# Designing an antibody Fv against prefoldin subunit 5

The target is prefoldin subunit 5 (PFD5) from Arabidopsis thaliana.

Target sequence: MASSSSRGEMEKMGIDQLKALKEQADLEVNLLQDSLNNIRTATVRLDAAAAALNDLSLRPQGKKMLVPLTASLYVPGTLDEADKVLVDIGTGYFIEKTMDDGKDYCQRKINLLKSNFDQLFEVAAKKKSVADEAGMVLQAKVKQLTAATTS

Starting Fv, numbered sequentially along each chain: VH: EVQLVESGGGLVRPGRSLRLSCTVSGFTFGDYAMSWVRQAPGKGLEWISFIRSKAYGGTTEYAASVKGRFTISRDDSKNIAYLQMNSLKTEDTAVYYCARDEDFGIYWEGYFDLWGQGTTVTVSS VL: DIQMTQSPSSLSASVGDRVTITCRTSQGISSALAWYQQKPGKAPKLLIFDASSLESGVPSRFSGSGSGTVFTLTISSLQPEDFAAYYCQQFNSYPLTFGQGTRLEIK

Predicted starting complex, target first:
């Protein structure tokens, strides 16, 4: 039930209420920015894992295991066993997948992360707007009180 | 010790409102996305809503059947998830389960490794 | 929305039988499929995730297979406690959807 609050509604608030509103909004913006960065980092890791799986699927069976390019992708043993990979599912647990299923998994997660980034970016932008508006109204109210109390 | 306990179900007339609670214990609730899933008498399971962790915006999704009428929310300081159900219809009669999404953090997988025992909502005129 | 169709809708079998339940999807979901068991009066319980991965604590007689649009749940040697309803669920895209369920009765 957010107000993309009009300035008029904020101007009815007291200085302490505005400070609390701005502080909360600033905190939320900071947390959301951290989360956006985490999504970007995870997307880069999954892109690298997908590329590594693609390279691995082009090699003859019997090759030595490639050194993982990311922390999210490991190939157990030698490629003698290896139309299978272990995929880090983001909780410290690994699941076994065929290389094709591993590529599909990475792509599904990349698509999810890109959609989540877009949604979260919109939330962060709206919260930032609330913080900026609250700051402007607060500054104006402080100016009025300072002018009223100077003699 | 790890559990979800739903409450707040009951008998209500169509058009009325009801709020369900899901009380969490034995794990760090704030780290998880949570869903509500319902089951009409003698019928199958229907996913109805989900809420992300606060770190990922607390954003929500709804099934078309409840969008605009139901609101999912969370209070991480109390370890409670809520489902506010407004404008109830007879077809909303079901057992309502809260369910934990498997994922931590930035992944919310969409399958559920922990379920509550459910609370029954009956909407009858 | 992704439609999930289970077959059979109900099934009677004897202890020790091998049982197979099929889930078909209206479009490809790769391996984004879970299987649940629900006993009468109880909440669902996760058996299988990612089409074939066995959840911790689930007996090894349960297995899952499939990719794309056709998936199976197999119970290799049916036990009396396996009397339940079984549901498939896709988690490829929203809205999340479940199959209509398969009721397994033990003769």
């Amino acid at each position: 039930m957010a107000s993309s609050s009009s300035r008029g509604e904020m101007e009815k608030m007291g200085i302490d209420q505005l400070k609390a509103l701005k502080e909360q909004a600033d905190l939320e913006v900071n947390l959301l920015q951290d989360s956006l960065n985490n999504i970007r980092t995870a997307t880069v890791r999954l892109d690298a894992a997908a590329a590594a799986l693609n390279d691995l699927s082009l090699r003859p069976q019997g090759k030595k295991m490639l050194v993982p390019l990311t922390a999210s992708l490991y190939v157990p043993g030698t490629l003698d066993e290896a139309d299978k990979v272990l995929v880090d599912i983001g909780t410290g647990y690994f699941i076994e997948k065929t290389m094709d299923d591993g590529k599909d998994y990475c792509q599904r997660k990349i698509n999810l992360l890109k959609s989540n980034f877009d949604q979260l970016f919109e939330v962060a932008a709206k919260k930032k707007s609330v913080a900026d508006e609250a700051g402007m109204v607060l500054q104006a109210k402080v100016k009025q009180l300072t002018a009223a109390t100077t003699s | 010790e790890v559990q979800l306990v739903e409450s707040g179900g009951g008998l209500v007339r169509p058009g009325r409102s009801l709020r369900l609670s899901c009380t969490v214990s034995g794990f760090t609730f704030g780290d998880y996305a949570m869903s509500w899933v319902r089951q009409a008498p003698g019928k199958g399971l229907e996913w109805i809503s989900f809420i992300r962790s606060k770190a990922y915006g607390g954003t929500t999704e709804y099934a078309a059947s409840v969008k605009g009428r139901f609101t999912i929310s969370r209070d991480d300081s109390k370890n409670i998830a809520y489902l506010q159900m407004n404008s109830l219809k007879t077809e909303d009669t079901a057992v309502y389960y809260c369910a934990r999404d498997e994922d931590f953090g930035i992944y919310w997988e969409g399958y559920f490794d922990l379920w509550g025992q459910g609370t029954t909502v009956t909407v009858s005129s | 929305d992704i439609q999930m169709t289970q077959s059979p809708s109900s099934l009677s079998a004897s202890v020790g039988d091998r049982v197979t339940i099929t889930c078909r999807t209206s479009q490809g979901i790769s391996s984004a499929l879970a299987w649940y068991q629900q006993k009468p009066g109880k909440a669902p319980k996760l058996l299988i995730f990612d089409a074939s991965s066995l959840e911790s604590g689930v007996p090894s007689r349960f297995s899952g297979s499939g990719s794309g649009t056709v998936f199976t749940l197999t119970i290799s040697s049916l036990q009396p406690e396996d009397f339940a309803a079984y549901y498939c669920q896709q988690f490829n895209s929203y809205p999340l959807t479940f199959g209509q369920g398969t009721r397994l009765e033990i003769k």

All structures and effects on binding here are a prediction model's plausible guesses, not measurements.

## Heavy-chain CDR3 and light-chain CDR1

Q: Heavy-chain Phe104 rests on target Thr91, and light-chain Ser30 grazes target Asp104. With heavy-chain F104Y and light-chain S30R, would predicted binding remain the same?

A: Yes, roughly, so the starting design stays. In a shifted pose, Tyr104 meets target Ile89 and Ile95, while Arg30 forms a salt bridge with target Asp104. Contacts lost elsewhere may offset these.

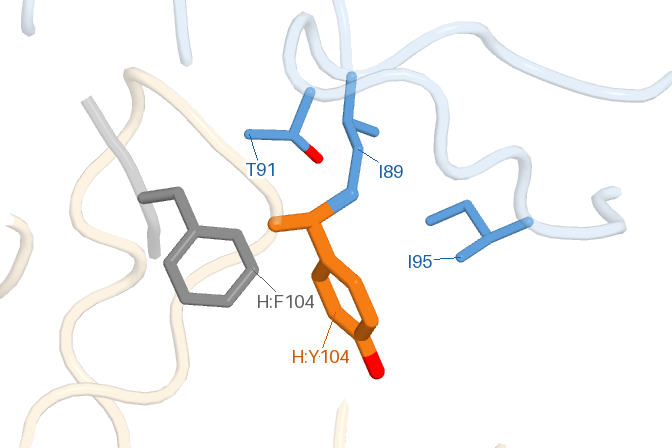
Heavy-chain F104Y, with the old binder overlaid on the new pose: old side chain gray, new orange, and target Ile89, Thr91 and Ile95 blue. Here and below, any dashes link polar atoms that lie close in one sampled model; the text counts only contacts that most of the models share.

Q: At the same two positions, does heavy-chain F104Y with light-chain S30Y bring a gain in affinity?

A: Yes, predicted affinity improves, and both are carried forward. Tyr104 lies against target Ile89, Thr91 and Tyr93, and Tyr30 against target Asp104 and Arg108. Only position 30 differs from the previous mutant, so a ring seems to suit it better than a positive charge beside Arg108.

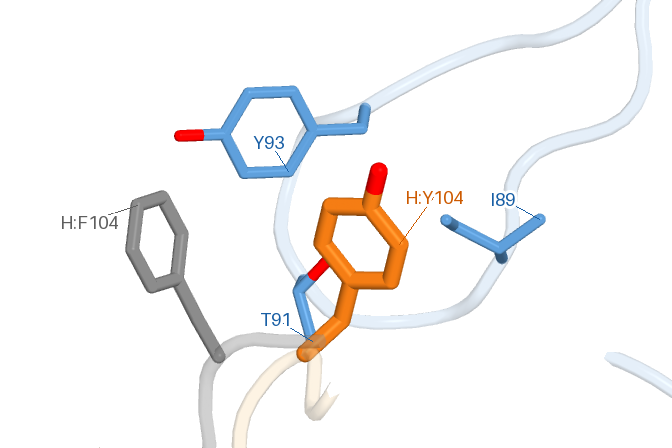
Heavy-chain F104Y beside target Ile89, Thr91 and Tyr93.

Q: Light-chain Y30S removes that ring, and heavy-chain E61Y changes a framework residue with no lasting contact. Is this mutant going to bind worse?

A: Yes, it is predicted to, and is dropped. Tyr61 hydrogen-bonds to target Gln119, but Ser30 only skims Asp104 and Arg108, and heavy-chain Tyr107 leaves target Leu46. The lost packing may outweigh the new bond.

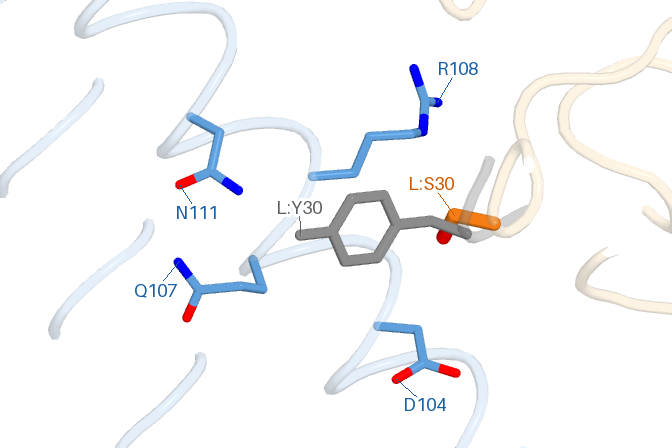
Light-chain Y30S beside target Asp104 and Arg108.

Q: Would light-chain Y30S be a gain or a loss alongside heavy-chain G58E, at another position without steady contact?

A: Neither, in the model, so the design is unchanged. Glu58 stays free, while Ser30 hydrogen-bonds to target Asp104. Tyr30 appears replaceable in some settings.

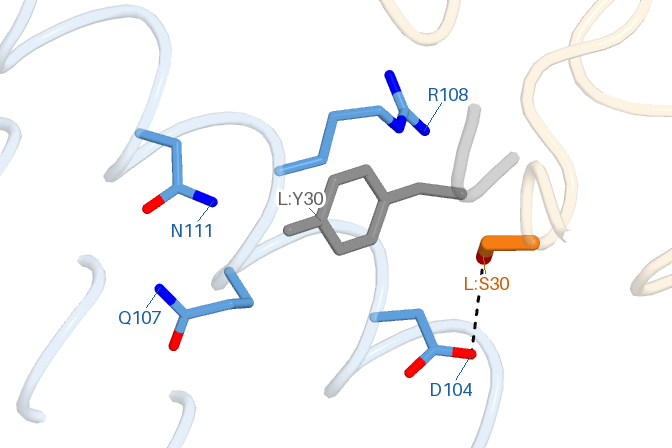
Light-chain Y30S with target Asp104, Gln107, Arg108 and Asn111.

Q: Light-chain Ala32, like Tyr30, sits against target Arg108. If light-chain Y30S and A32D were the only differences, would binding remain the same?

A: No, predicted binding probably decreases, and neither is kept. Asp32 forms a salt bridge with Arg108, which may not repay the lost packing and the cost of stripping water from a charge.

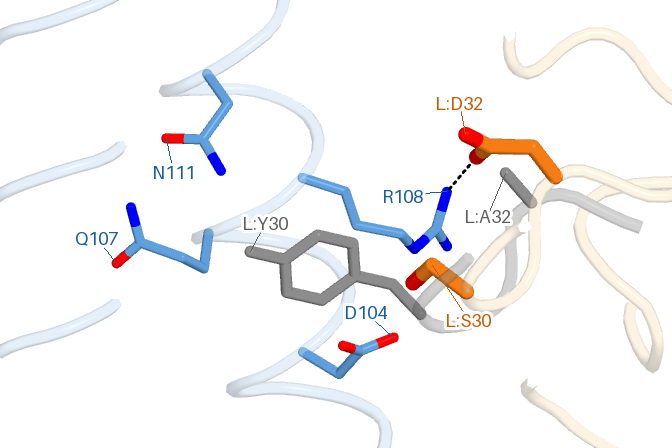
Light-chain Y30S and A32D near target Asp104 and Arg108.

## Light-chain CDR2 and the target's basic patch

Q: Light-chain Asp50 pairs with target Arg108, which Tyr30 also touches, while Leu96 has no steady contact. Do light-chain Y30S, D50E and L96Y raise affinity?

A: Yes, computed affinity improves, making this the best design so far. Glu50 forms salt bridges with target Arg108 and Lys109 and leans on Tyr105. Ser30 makes little contact and Tyr96 none that lasts, so glutamate's extra reach is a plausible, though not isolated, cause.

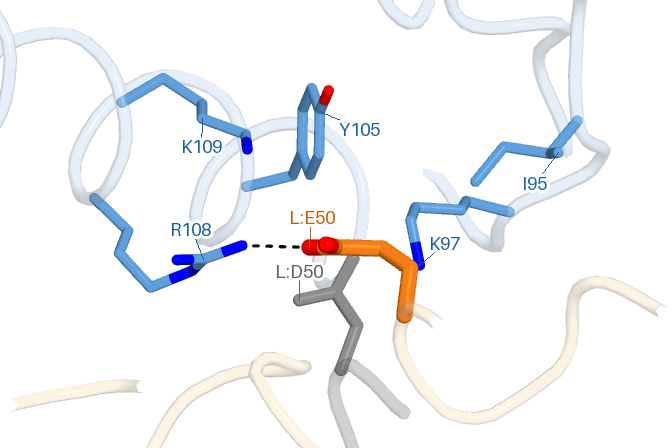
Light-chain D50E among target Tyr105, Arg108 and Lys109.

Q: Light-chain E50D and Y96L reverse two of those mutations, and heavy-chain D103T alters a residue without steady contact. Is this mutant going to bind worse?

A: Yes, it is modelled as worse and set aside. The pose moves, and Asp50 pairs only with target Lys97, while Thr103 and Leu96 find no partner. This fits a preference for the longer acid.

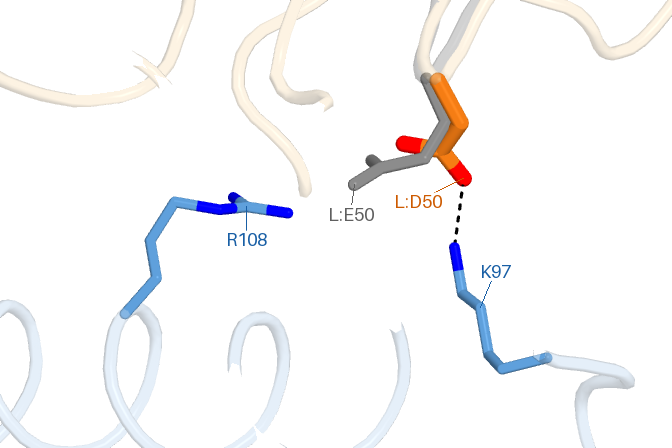
Light-chain E50D near target Lys97 and Arg108, with the old binder overlaid on the new pose.

Q: Light-chain Ala32, Glu50 and, faintly, Phe91 all touch target Arg108. Would light-chain A32Y, E50I and F91D be a gain or a loss?

A: A large predicted loss, and the mutant is discarded. The model cannot place it reliably, so contacts offer no explanation. Removing Glu50's charge or crowding position 32 could contribute.

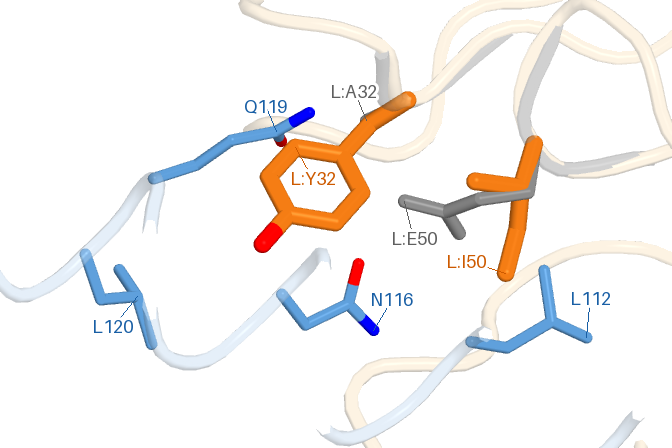
Light-chain E50I and A32Y with target Leu112, Asn116, Gln119 and Leu120, the old binder overlaid on the new pose.

## The heavy-chain loops

Q: Heavy-chain Thr59 brushes target Val123, and heavy-chain Glu102 has no stable contact. With T59I and E102R, would binding remain the same?

A: No, it is expected to increase, and both are kept. Ile59 settles against target Gln119 and Val123, while Arg102 just reaches target Thr91 and Tyr93. Added nonpolar packing on the helix may help, though either mutation could be responsible.

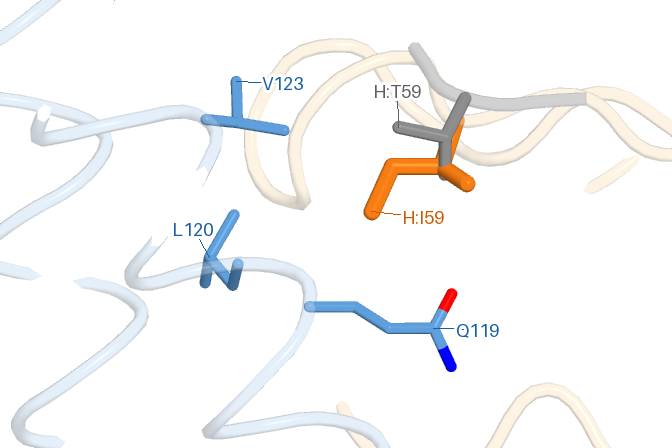
Heavy-chain T59I beside target Gln119, Leu120 and Val123.

Q: Light-chain Glu50 now touches target Ile95, Tyr105 and Arg108. Does reverting it with E50D, along with light-chain Y96L and heavy-chain R102E, improve affinity?

A: No, predicted affinity falls, and the reversions are dropped. Asp50 pairs with target Lys97 and Arg108 and keeps Tyr105 but loses Ile95. The other two positions change little, so contacts only partly explain the result.

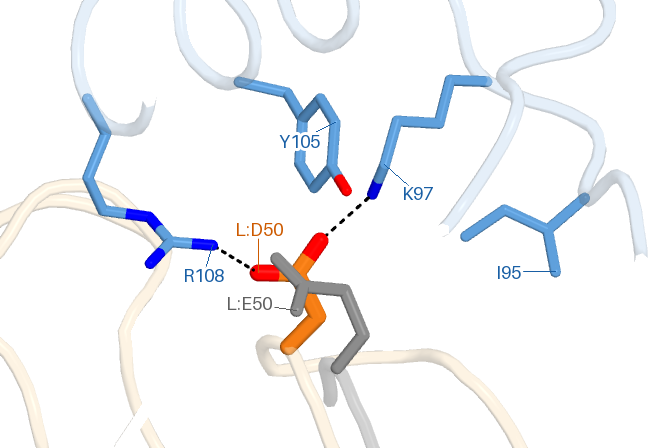
Light-chain E50D among target Ile95, Lys97, Tyr105 and Arg108.

Q: In the best design so far, neither heavy-chain Ala33 nor Tyr104 steadily touches the target. Is the heavy-chain A33T and Y104E mutant going to bind worse?

A: No, about equally in the prediction, and it is not adopted. Neither new side chain engages the target, which probably explains this.

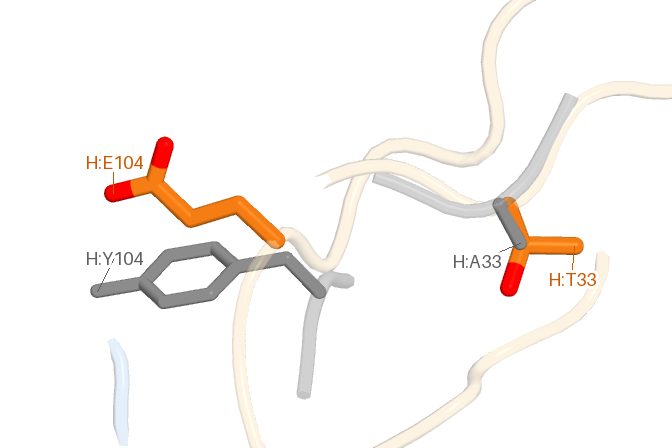
Heavy-chain Y104E and A33T, with no target residue close enough to draw.

Q: Would heavy-chain Y104E alone be a gain or a loss?

A: Neither, as computed, so Tyr104 stays. Glu104 also lacks steady contact, suggesting that this position now matters little.

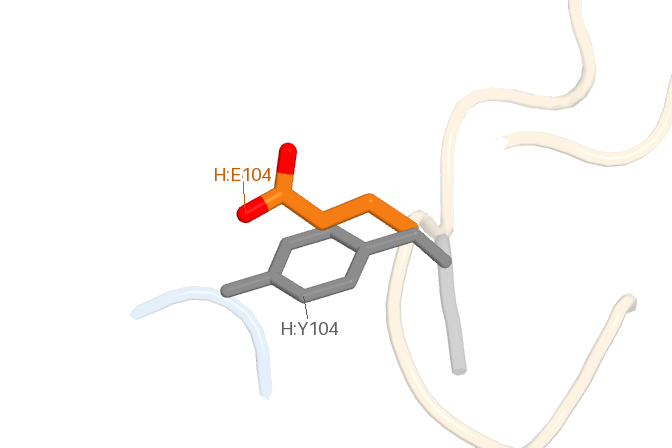
Heavy-chain Y104E, with no target residue within drawing range.

Q: Heavy-chain Gly57 grazes target Leu32, Leu120 and Val123, while heavy-chain Tyr107 nestles among target Leu46, Lys109, Leu112 and Leu113. With G57A and Y107V, would binding remain the same?

A: Yes, predicted binding is similar, and neither is kept. Val107 retains only Lys109, but Ala57 presses on Leu32 and Val123, and heavy-chain Lys54 and Ala55 gain target Leu31. Gains and losses may cancel.

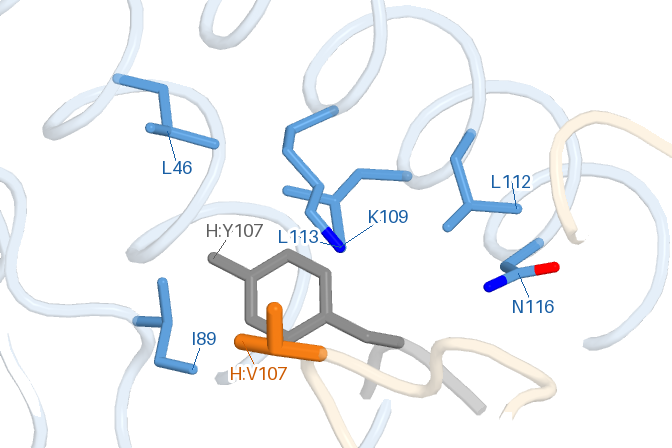
Heavy-chain Y107V among target Leu46, Lys109, Leu112 and Leu113.

## The target's strands and neighbouring helix

Q: Light-chain Ser53 lightly touches target Ile95, light-chain Asn92 skims target Arg108, and heavy-chain Gly58 has no steady partner. Do light-chain S53I and N92L with heavy-chain G58Y raise affinity?

A: Yes, modelled affinity improves, and all three are carried forward. Ile53 covers target Ile89, Tyr93 and Ile95, Leu92 lies along Arg108, and Tyr58 stays free. Replacing small polar groups with nonpolar packing probably helps, though no mutation is tested alone.

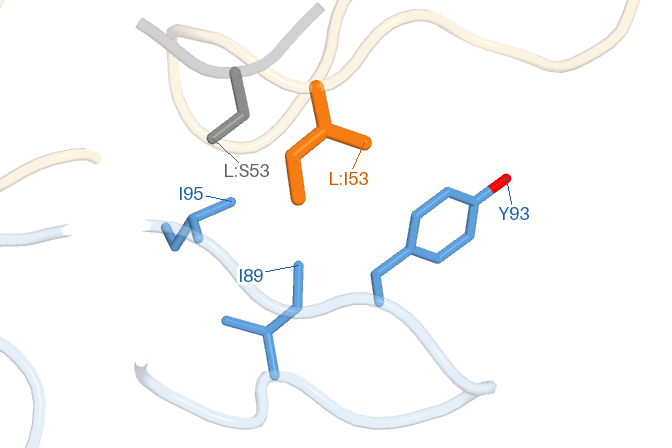
Light-chain S53I beside target Ile89, Tyr93 and Ile95.

Q: Light-chain I53M changes the residue covering that strand patch. Is this mutant going to bind worse?

A: No, it is predicted to bind about equally, and Ile53 stays. Met53 touches the same residues, suggesting that the patch accepts either hydrophobic shape.

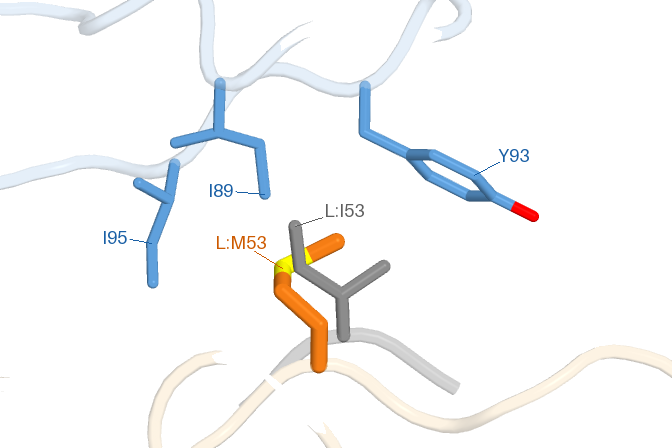
Light-chain I53M beside target Ile89, Tyr93 and Ile95.

Q: Heavy-chain Glu109 forms salt bridges with target Arg108 and Lys109 and rests on target Leu112. Would E109W be a gain or a loss?

A: A large loss in predicted binding, so Glu109 stays. No dependable pose emerges. Tryptophan presumably both removes the charge pairing and overfills the site.

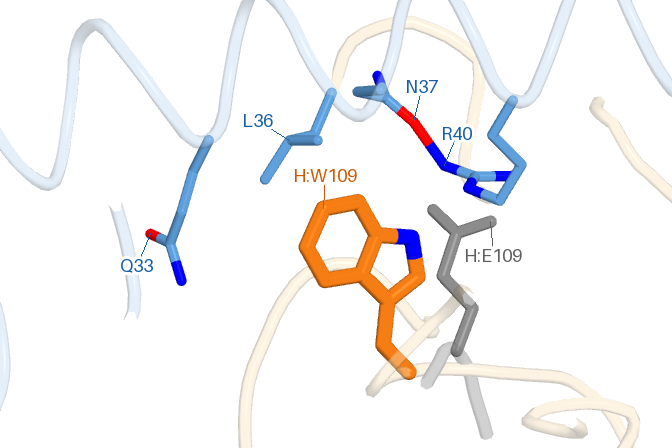
Heavy-chain E109W with target Gln33, Leu36, Asn37 and Arg40, the old binder overlaid on the new pose.

## The whole interface

The best design overall carries heavy-chain G58Y, T59I, E102R and F104Y, and light-chain D50E, S53I, N92L and L96Y. It is predicted to bind far better than the starting design, with a confidently modelled interface.

Final sequence: VH: EVQLVESGGGLVRPGRSLRLSCTVSGFTFGDYAMSWVRQAPGKGLEWISFIRSKAYGYITEYAASVKGRFTISRDDSKNIAYLQMNSLKTEDTAVYYCARDRDYGIYWEGYFDLWGQGTTVTVSS VL: DIQMTQSPSSLSASVGDRVTITCRTSQGISSALAWYQQKPGKAPKLLIFEASILESGVPSRFSGSGSGTVFTLTISSLQPEDFAAYYCQQFLSYPYTFGQGTRLEIK

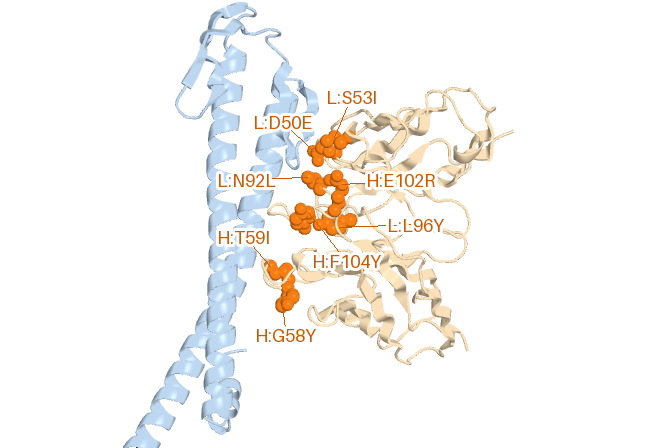
The final complex, with the target pale blue, the binder pale orange and mutated side chains as orange spheres.

The predictions favor acids facing target Arg108 and Lys109. The clearest case is heavy-chain Glu109. Light-chain position 50 seems to prefer glutamate to aspartate, although that comparison always includes light-chain Tyr96.

Around these charges, they favor hydrophobic packing: isoleucine or methionine at light-chain 53 on target Ile89, Tyr93 and Ile95, light-chain Leu92 along target Arg108, and heavy-chain Ile59 by target Val123. Heavy-chain residues 54 to 56 and the bulky Ile106, Tyr107 and Trp108 cover the target's helices, while heavy-chain 104 tolerates tyrosine or glutamate.

The predictions argue against tryptophan at heavy-chain 109, and against combining light-chain A32Y, E50I and F91D. They also discourage adding a charge merely to make a salt bridge, since the mutants carrying light-chain Arg30 or Asp32 each form one without a predicted gain.